The target is a Chitinophagaceae protein of the polyketide cyclase / dehydrase and lipid transport family, possibly a single domain of it. The site spans helical residues and neighbouring loops, toward both ends of its chain.

Target sequence: MKTLLLVLNLSISINRSADDVYAYMANAENLPQWAAGLCTSIQRTNTANVWQINNGEARVRFVEKNKFRIVDHYVRAKPGEKEVYIPIRVIEHDDACEIVFTLFRLPGMTDEEFKKDMGNVQKDLDTIKAIMERKVN

The binder is a 119-residue nanobody, numbered sequentially rather than by an antibody scheme.

Starting sequence: EVQLLESGGGLVQPGGSLRLSCAASGRTISKLLVAWFRQAPGKERELVSEILTSGTIKYADSVKGRFTISRDNSKNTLYLQMNSLKPEDTAVYYCNALDVWGNKIQEYWGQGTLVTVSS

Backbone model:
């Protein structure tokens, strides 16, 4: 039985080329810089595009490098659990770009939990913008 | 606390070369997003070159092919090799570093080193 998930698209405009932003985000080793709620540390595994995070059981799988600037990743918090899909696109707009982050409300998530996720994603996008534009406050 | 100290500026004739150094302390330079900026008299500070934590290197169009950014982790030092210098390269050159973790960004600047390219 399938349940339609509540979906929000969060976005941010970045005054930096789409190629530079894509290269930054596609490098999984950068996750601890911007994805604070997900990742405090990251290490390679023996499997291509799969990374161990937080010195524990959690794994993040990135889609392979591609020409479409797709930076989707999949998070498995514990062995045997279903992966959580995190779709991300870097969209070229003239000499700048837009990041689009699709946030799914997971089954059983309260309104407060979902609002917290929204806030965390917004903070992550703001951080990427500050890094890429080198404008720190 | 990160501290950055530039050196290697000076007076040089057109066509000459200089190597700038930026000694970092308080943090391993390989964990920072590092860059060289410059500010010419009467102009805004501009990015010259940068190294991202991925190792990706970028140059301003005006210096491509003439300048080379590098770092030596054993000496915790960032370098800018400047060749084929032109009068328009005259500026104060600044070392810059971002220390980023957990959505927090801390920015550090050196005091600058003057490069003058003139006959």
């Amino acid at each position: 039985m399938k349940t339609l998930l509540l979906v929000l698209n969060l976005s941010i405009s970045i005054n930096r080329s789409a190629d530079d932003v894509y290269a930054y985000m596609a490098n999984a080793e950068n996750l601890p810089q911007w994805a604070a709620g997900l990742c405090t540390s990251i290490q390679r595994t023996n499997t291509a595009n799969v990374w161990q995070i937080n010195n524990g059981e959690a794994r993040v799988r990135f889609v392979e490098k591609n020409k479409f600037r797709i930076v989707d990743h999949y998070v498995r918090a514990k062995p045997g659990e279903k992966e959580v899909y995190i779709p991300i696109r870097v969209i070229e707009h003239d000499d700048a770009c837009e990041i689009v982050f699709t946030l799914f409300r997971l089954p059983g998530m309260t309104d407060e939990e979902f609002k917290k996720d929204m806030g965390n994603v917004q903070k992550d996008l703001d951080t990427i913008k500050a890094i890429m534009e080198r404008k720190v406050n | 606390e990160v501290q950055l100290l530039e050196s290697g500026g000076g007076l040089v004739q057109p066509g000459g070369s200089l190597r700038l150094s930026c000694a970092a302390s308080g943090r391993t330079i390989s964990k920072l997003l590092v860059a060289w900026f410059r500010q010419a008299p009467g102009k805004e500070r501009e990015l010259v070159s940068e190294i991202l934590t991925s190792g990706t290197i970028k140059y301003a169009d005006s210096v491509k092919g003439r300048f080379t950014i590098s770092r030596d982790n054993s000496k915790n030092t960032l370098y800018l090799q400047m060749n084929s210098l032109k009068p328009e390269d005259t500026a104060v050159y600044y070392c810059n570093a971002l220390d980023v973790w957990g959505n927090k960004i801390q920015e550090y600047w050196g005091q600058g080193t003057l490069v003058t390219v003139s006959s």

Every structure here, and every gain, loss or lack of change, is computed rather than measured. Each variant is compared with its parent, the best design so far. All substitutions are in the binder.

## Variant 1

Q: Binder L33 in CDR1 grazes target Q33, I131 and R134. E50 in CDR2 forms salt bridges with target R16 and R134, and V100 in CDR3 packs against target Q33 and I131. What do L33W, E50L and V100M do together?

A: The variant is much less likely to bind, by the model, and has no reliable pose. Removing the acid that pairs with the arginines is a plausible cause, though the larger side chains may also crowd the interface.

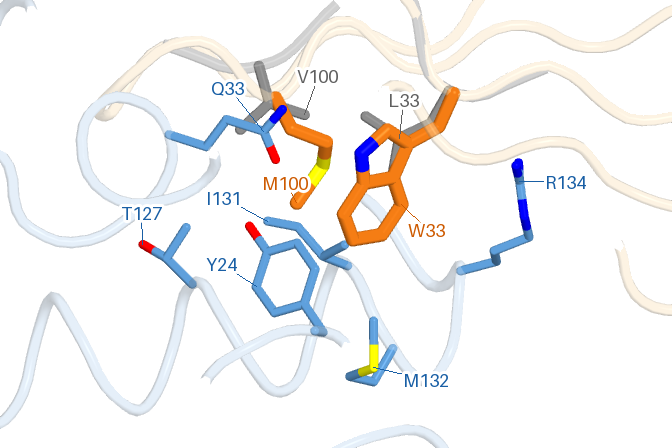
L33W and V100M overlaid on the parent's pose near target Q33, I131 and R134, with old side chains gray, new ones orange and target residues blue. Dashes in these pictures mark polar contacts in a single prediction; the text goes by what most predictions agree on, which may be fewer bonds.

## Variant 2

Q: Binder A35 in CDR1 just reaches target R134. How does A35I fare?

A: Predicted binding becomes far less likely, and no clear pose emerges. A branched side chain may not fit beside the arginine, or may disturb the nanobody's own packing.

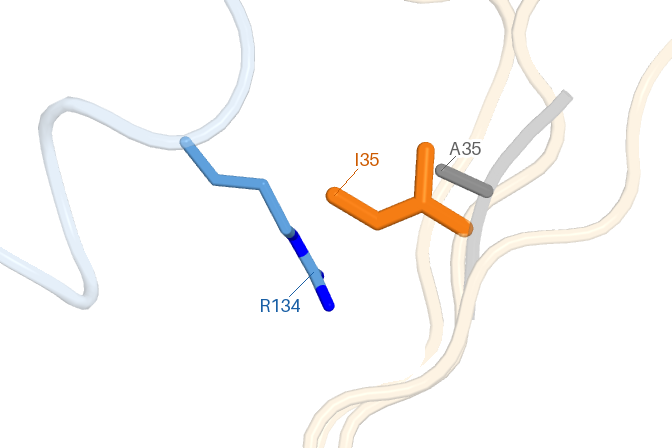
A35I beside target R134.

## Variant 3

Q: Binder L52 in CDR2 makes no consistent contact with the target. Does L52T matter?

A: By the model, the variant is less likely to bind, and its placement is uncertain. The contacts do not explain why.

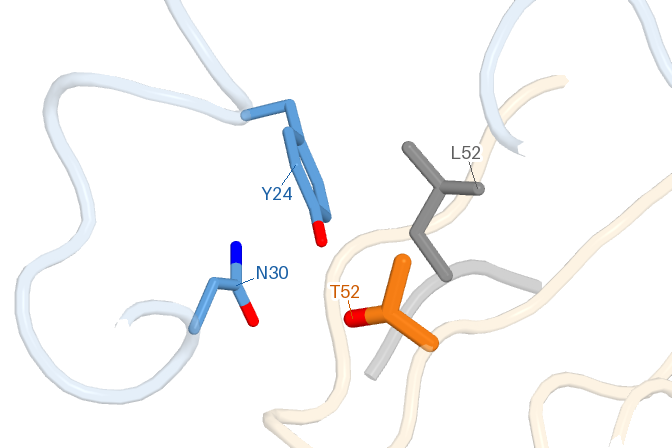
L52T with target Y24 and N30.

## Variant 4

Q: Binder L33 lies lightly against target Q33, I131 and R134. What follows from L33I?

A: The model finds binding more likely, and this variant becomes the parent. I33 keeps the same light contacts. Elsewhere, binder K58 now packs against target D20 and binder L98 against target I131, while binder T53 loses its hydrogen bond to target N30. The different branching may let neighbouring residues settle closer.

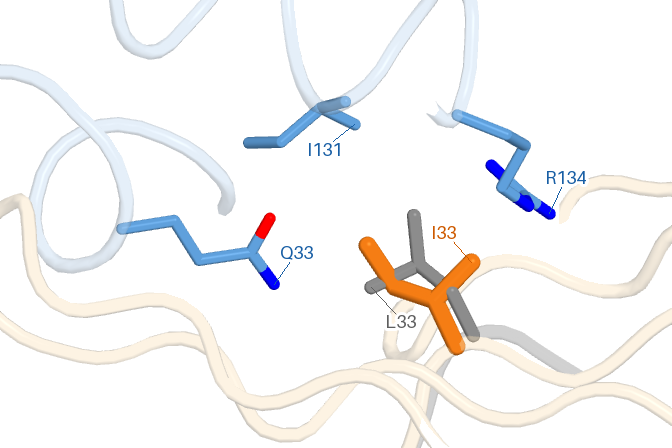
L33I among target Q33, I131 and R134.

## Variant 5

Q: In CDR2, L52 now brushes target Y24 and N30, T56 brushes target N27, and K58 forms a salt bridge with target D20. What about L52Y, T56V and K58P?

A: Together they make binding much less likely in the model, with no dependable pose. Proline removes the charge pair and could distort the backbone, but its effect cannot be separated from the others.

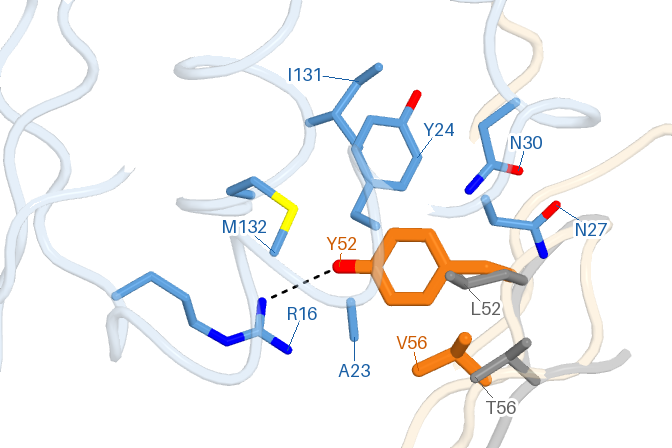
L52Y and T56V near target Y24, N27 and N30.

## Variant 6

Q: Binder K58 packs against target D20 and pairs with its charge. How does K58R, which keeps the positive charge, compare?

A: This variant is less likely to bind, by the model. R58 leaves D20 and lies against target R16. Binder L98 also loses its packing with target I131, and binder W101 with target P32. Trading a salt bridge for a like-charged neighbour probably contributes.

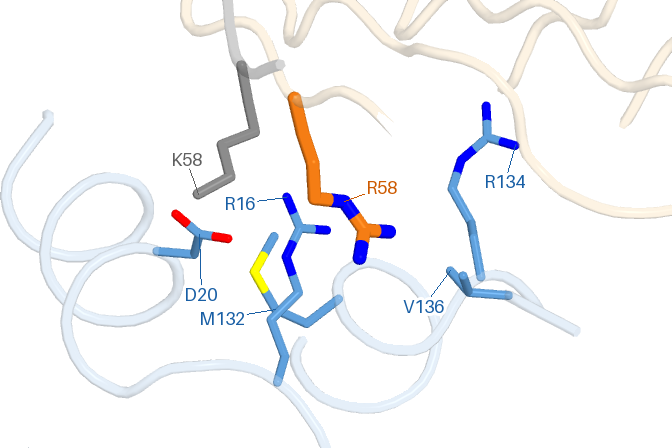
K58R with target R16 and D20.

## Variant 7

Q: Binder I33 grazes target Q33, I131 and R134, L52 grazes target Y24 and N30, and K58 pairs with target D20. What happens with I33F, L52T and K58R?

A: The predicted chance of binding rises, and all three substitutions pass into the new parent. F33 packs against target Y24, I131 and M132, while T52 brushes target R16 and R58 again lies against it. Binder T53 regains its hydrogen bond to target N30, S54 packs against target A23, and G102 adds a backbone hydrogen bond with target Q33.

L52T and K58R each hurt on earlier parents, so the likeliest source of the gain is the phenyl ring reaching a hydrophobic patch. I33F is not tested alone, however.

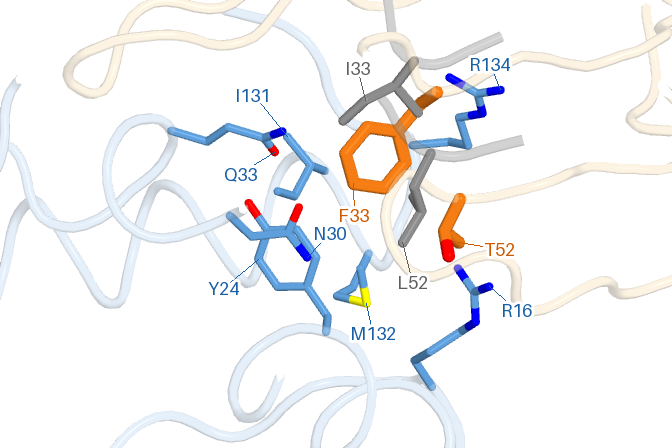
I33F and L52T near target R16, Y24, I131 and M132.

## Variant 8

Q: Binder F33 rests on target Y24, I131 and M132, and V100 on target Q33 and I131. What is the effect of F33H with V100L?

A: Binding is far less likely, by the model, which settles on no pose. Histidine may be too polar for the patch, leucine may be too large for its place, or both.

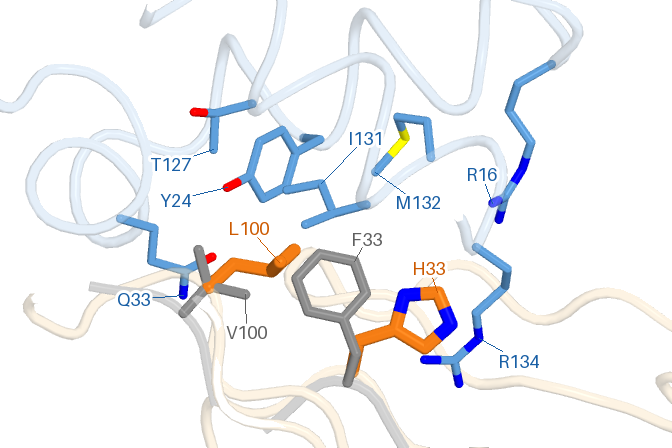
F33H and V100L overlaid on the parent's pose near target Y24, Q33, I131 and M132.

## Variant 9

Q: Binder S54 in CDR2 packs against target A23. N103 in CDR3 hydrogen-bonds to target D124, T127 and the backbone at Q33 and W34, and packs against A36 and K123. How do S54D and N103V fare?

A: The pair makes predicted binding much less likely and leaves the pose unresolved. Valine cannot make asparagine's side-chain hydrogen bonds, and aspartate brings charge to a small nonpolar contact. Either could be responsible.

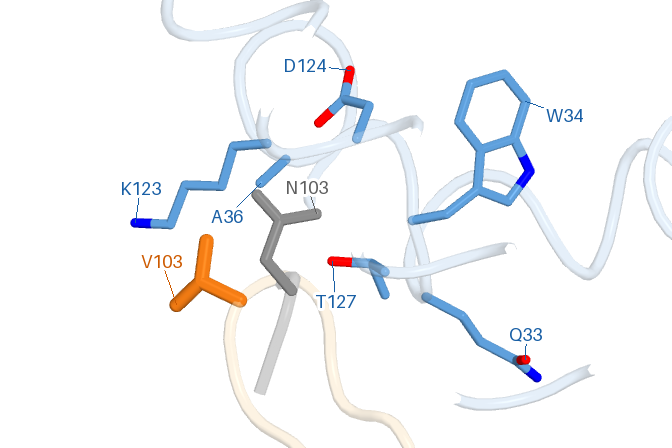
N103V overlaid on the parent's pose among target W34, D124 and T127.

## Variant 10

Q: Binder N103 hydrogen-bonds to target D124, T127 and the W34 backbone. What does N103H do on its own?

A: The model rates it less likely to bind. H103 still bonds to W34 and D124 and packs more widely, but no longer bonds to T127. Hydrogen bonds from binder T53 and G102 to target Q33, and from binder W101 to target T40, also disappear, although L98 and I105 gain some packing. The ring may push the loop out of its best alignment.

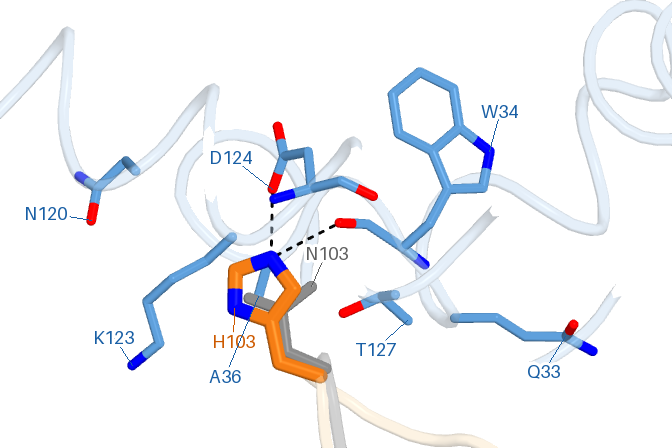
N103H with target W34, K123, D124 and T127.

## Variant 11

Q: Binder F33 packs against target Y24, I131 and M132, R58 lies against target R16, and D99 in CDR3 has no lasting target contact. What comes of F33L, R58K and D99E?

A: The modelled likelihood of binding falls sharply, with no trustworthy pose. Leucine probably covers less of the hydrophobic patch. Yet the starting design has both L33 and K58, so D99E or the retained T52 may matter too.

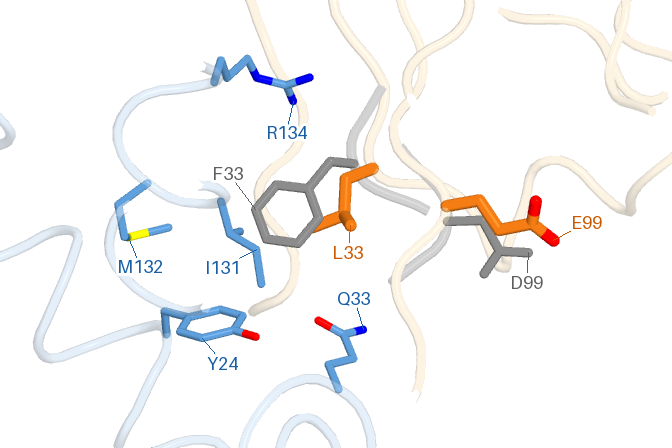
F33L and D99E near target Y24, Q33, I131 and M132.

## Variant 12

Q: Binder F33 sits on the hydrophobic patch and R58 beside target R16. W101 in CDR3 packs against target P32 and T40 and hydrogen-bonds to the T40 backbone. What about F33D, R58Q and W101E?

A: By the model, this variant is much less likely to bind, and it cannot be placed with confidence. Replacing aromatic rings with acids plausibly sacrifices packing and makes burial costly, though no substitution is isolated.

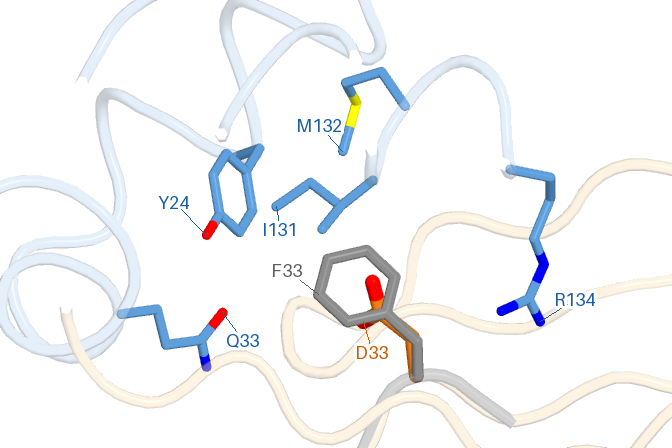
F33D overlaid on the parent's pose near target Y24, I131 and M132.

## Variant 13

Q: Binder T56 lightly touches target R16, D20 and A23, while V100 packs against target Q33 and I131. How do T56S and V100S compare with the parent?

A: Binding is more likely, by the model, and both serines are carried forward. S56 only brushes target D20 and A23. S100 keeps packing against target Q33 and hydrogen-bonds to its backbone, while binder G102 and N103 lose their backbone bonds to that residue. Binder I105 gains packing with target A130. A small hydroxyl side chain may suit the exposed backbone, but the gain belongs to the pair.

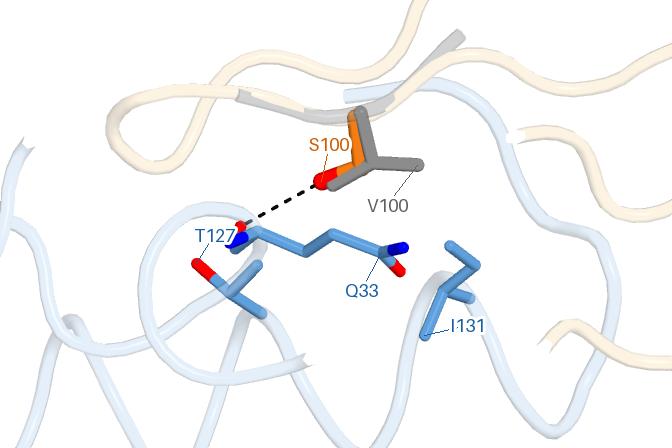
V100S with target Q33, T127 and I131.

## Variant 14

Q: Binder S54 rests against target A23, and S100 hydrogen-bonds to the target Q33 backbone. What do S54G and S100D bring?

A: They leave the design far less likely to bind in the model, with no firm pose. Aspartate cannot donate a hydrogen bond as serine can, and glycine gives up side-chain packing and may loosen CDR2. Both could contribute.

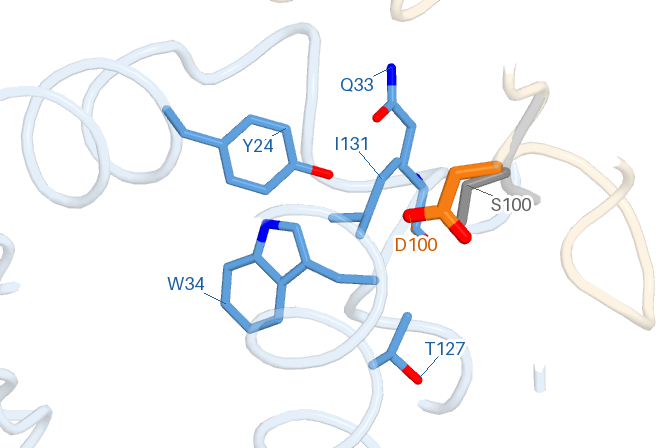
S100D overlaid on the parent's pose near target Q33, W34 and T127.

## Variant 15

Q: Binder N103 still hydrogen-bonds to target D124, T127 and the W34 backbone, and its own backbone bonds to target N137. What happens with the similarly sized N103L?

A: Predicted binding is much less likely, and the pose becomes uncertain. Leucine resembles asparagine in shape but lacks its polar groups, which suggests that this position depends on hydrogen bonding.

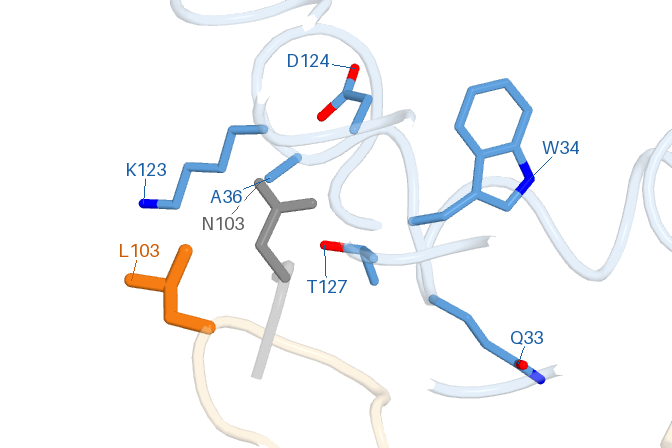
N103L overlaid on the parent's pose among target W34, D124 and T127.

## Variant 16

Q: Binder S56 makes only glancing contact with target D20 and A23. How does S56D fare?

A: The model makes it far less likely to bind. D56 grazes target N27 instead, and binder R58 forms a salt bridge with target D20. Binder F33 trades target M132 for R134, S54 leaves target A23, and T53 loses its backbone bond to target N27. Repulsion from D20 may shift CDR2, costing more than the salt bridge returns.

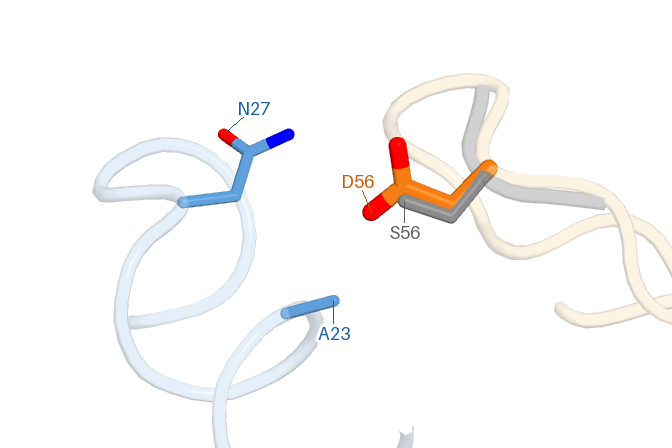
S56D near target A23 and N27, with the parent overlaid on the variant's pose.

## Variant 17

Q: Binder I105 in CDR3 packs against target T127, A130, I131, V136 and N137, and its backbone hydrogen-bonds to N137. What does I105M do?

A: Its computed chance of binding is much lower, and no convincing pose remains. Methionine is hydrophobic too, but its long, flexible chain probably fits less snugly than branched isoleucine.

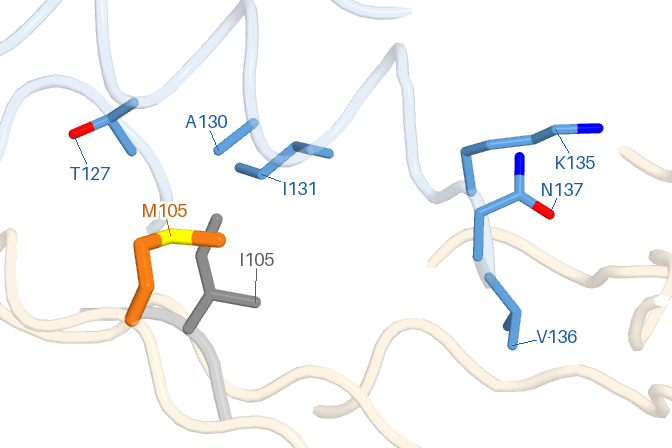
I105M among target T127, A130, I131 and V136.

## The best design

Variant 13 is the best overall, carrying L33F, L52T, T56S, K58R and V100S relative to the start. By the model, it is much more likely to bind than the starting design, and its interface is confidently predicted.

Final sequence: EVQLLESGGGLVQPGGSLRLSCAASGRTISKLFVAWFRQAPGKERELVSEITTSGSIRYADSVKGRFTISRDNSKNTLYLQMNSLKPEDTAVYYCNALDSWGNKIQEYWGQGTLVTVSS

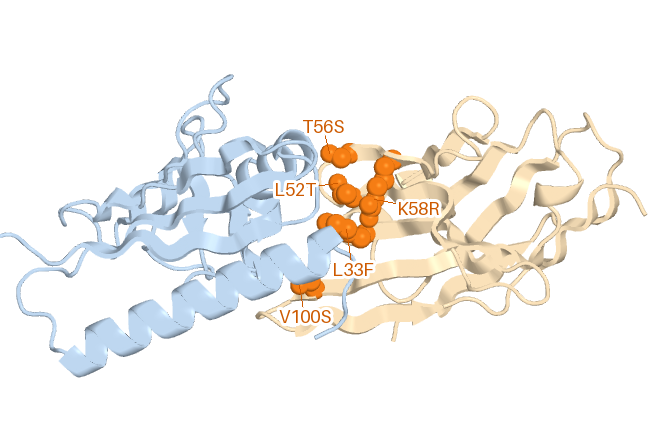
The whole final complex, with the target pale blue, the binder pale orange and side chains that differ from the start as orange spheres.

## What this target wants

The predictions favor a nonpolar ring at binder position 33, with phenylalanine covering target Y24, I131 and M132. Binder E50 supplies an acid for target R16 and R134, while F37, N96 and L98 also contact R134. Nearby position 35 does better as alanine than isoleucine.

In CDR3, the favored residues are asparagine at 103 for the polar site formed by target D124, T127 and the W34 backbone, and isoleucine at 105 against target A130, I131 and V136. Single substitutions support both. Serine at 100, bonded to the target Q33 backbone, and tryptophan at 101, against target P32 and T40, are changed only in combinations, so their roles are less certain.

In CDR2, T53 hydrogen-bonds to target N27, N30 and Q33, and small neutral side chains at 54 and 56 appear to suit the surface around target D20 and A23. T52 and R58 are carried along without evidence that either helps alone.

The predictions argue against an acid at binder position 56, a nonpolar or bulkier residue at 103, and methionine at 105. More tentatively, they disfavor removing E50 or placing acids at 33, 54, 100 or 101.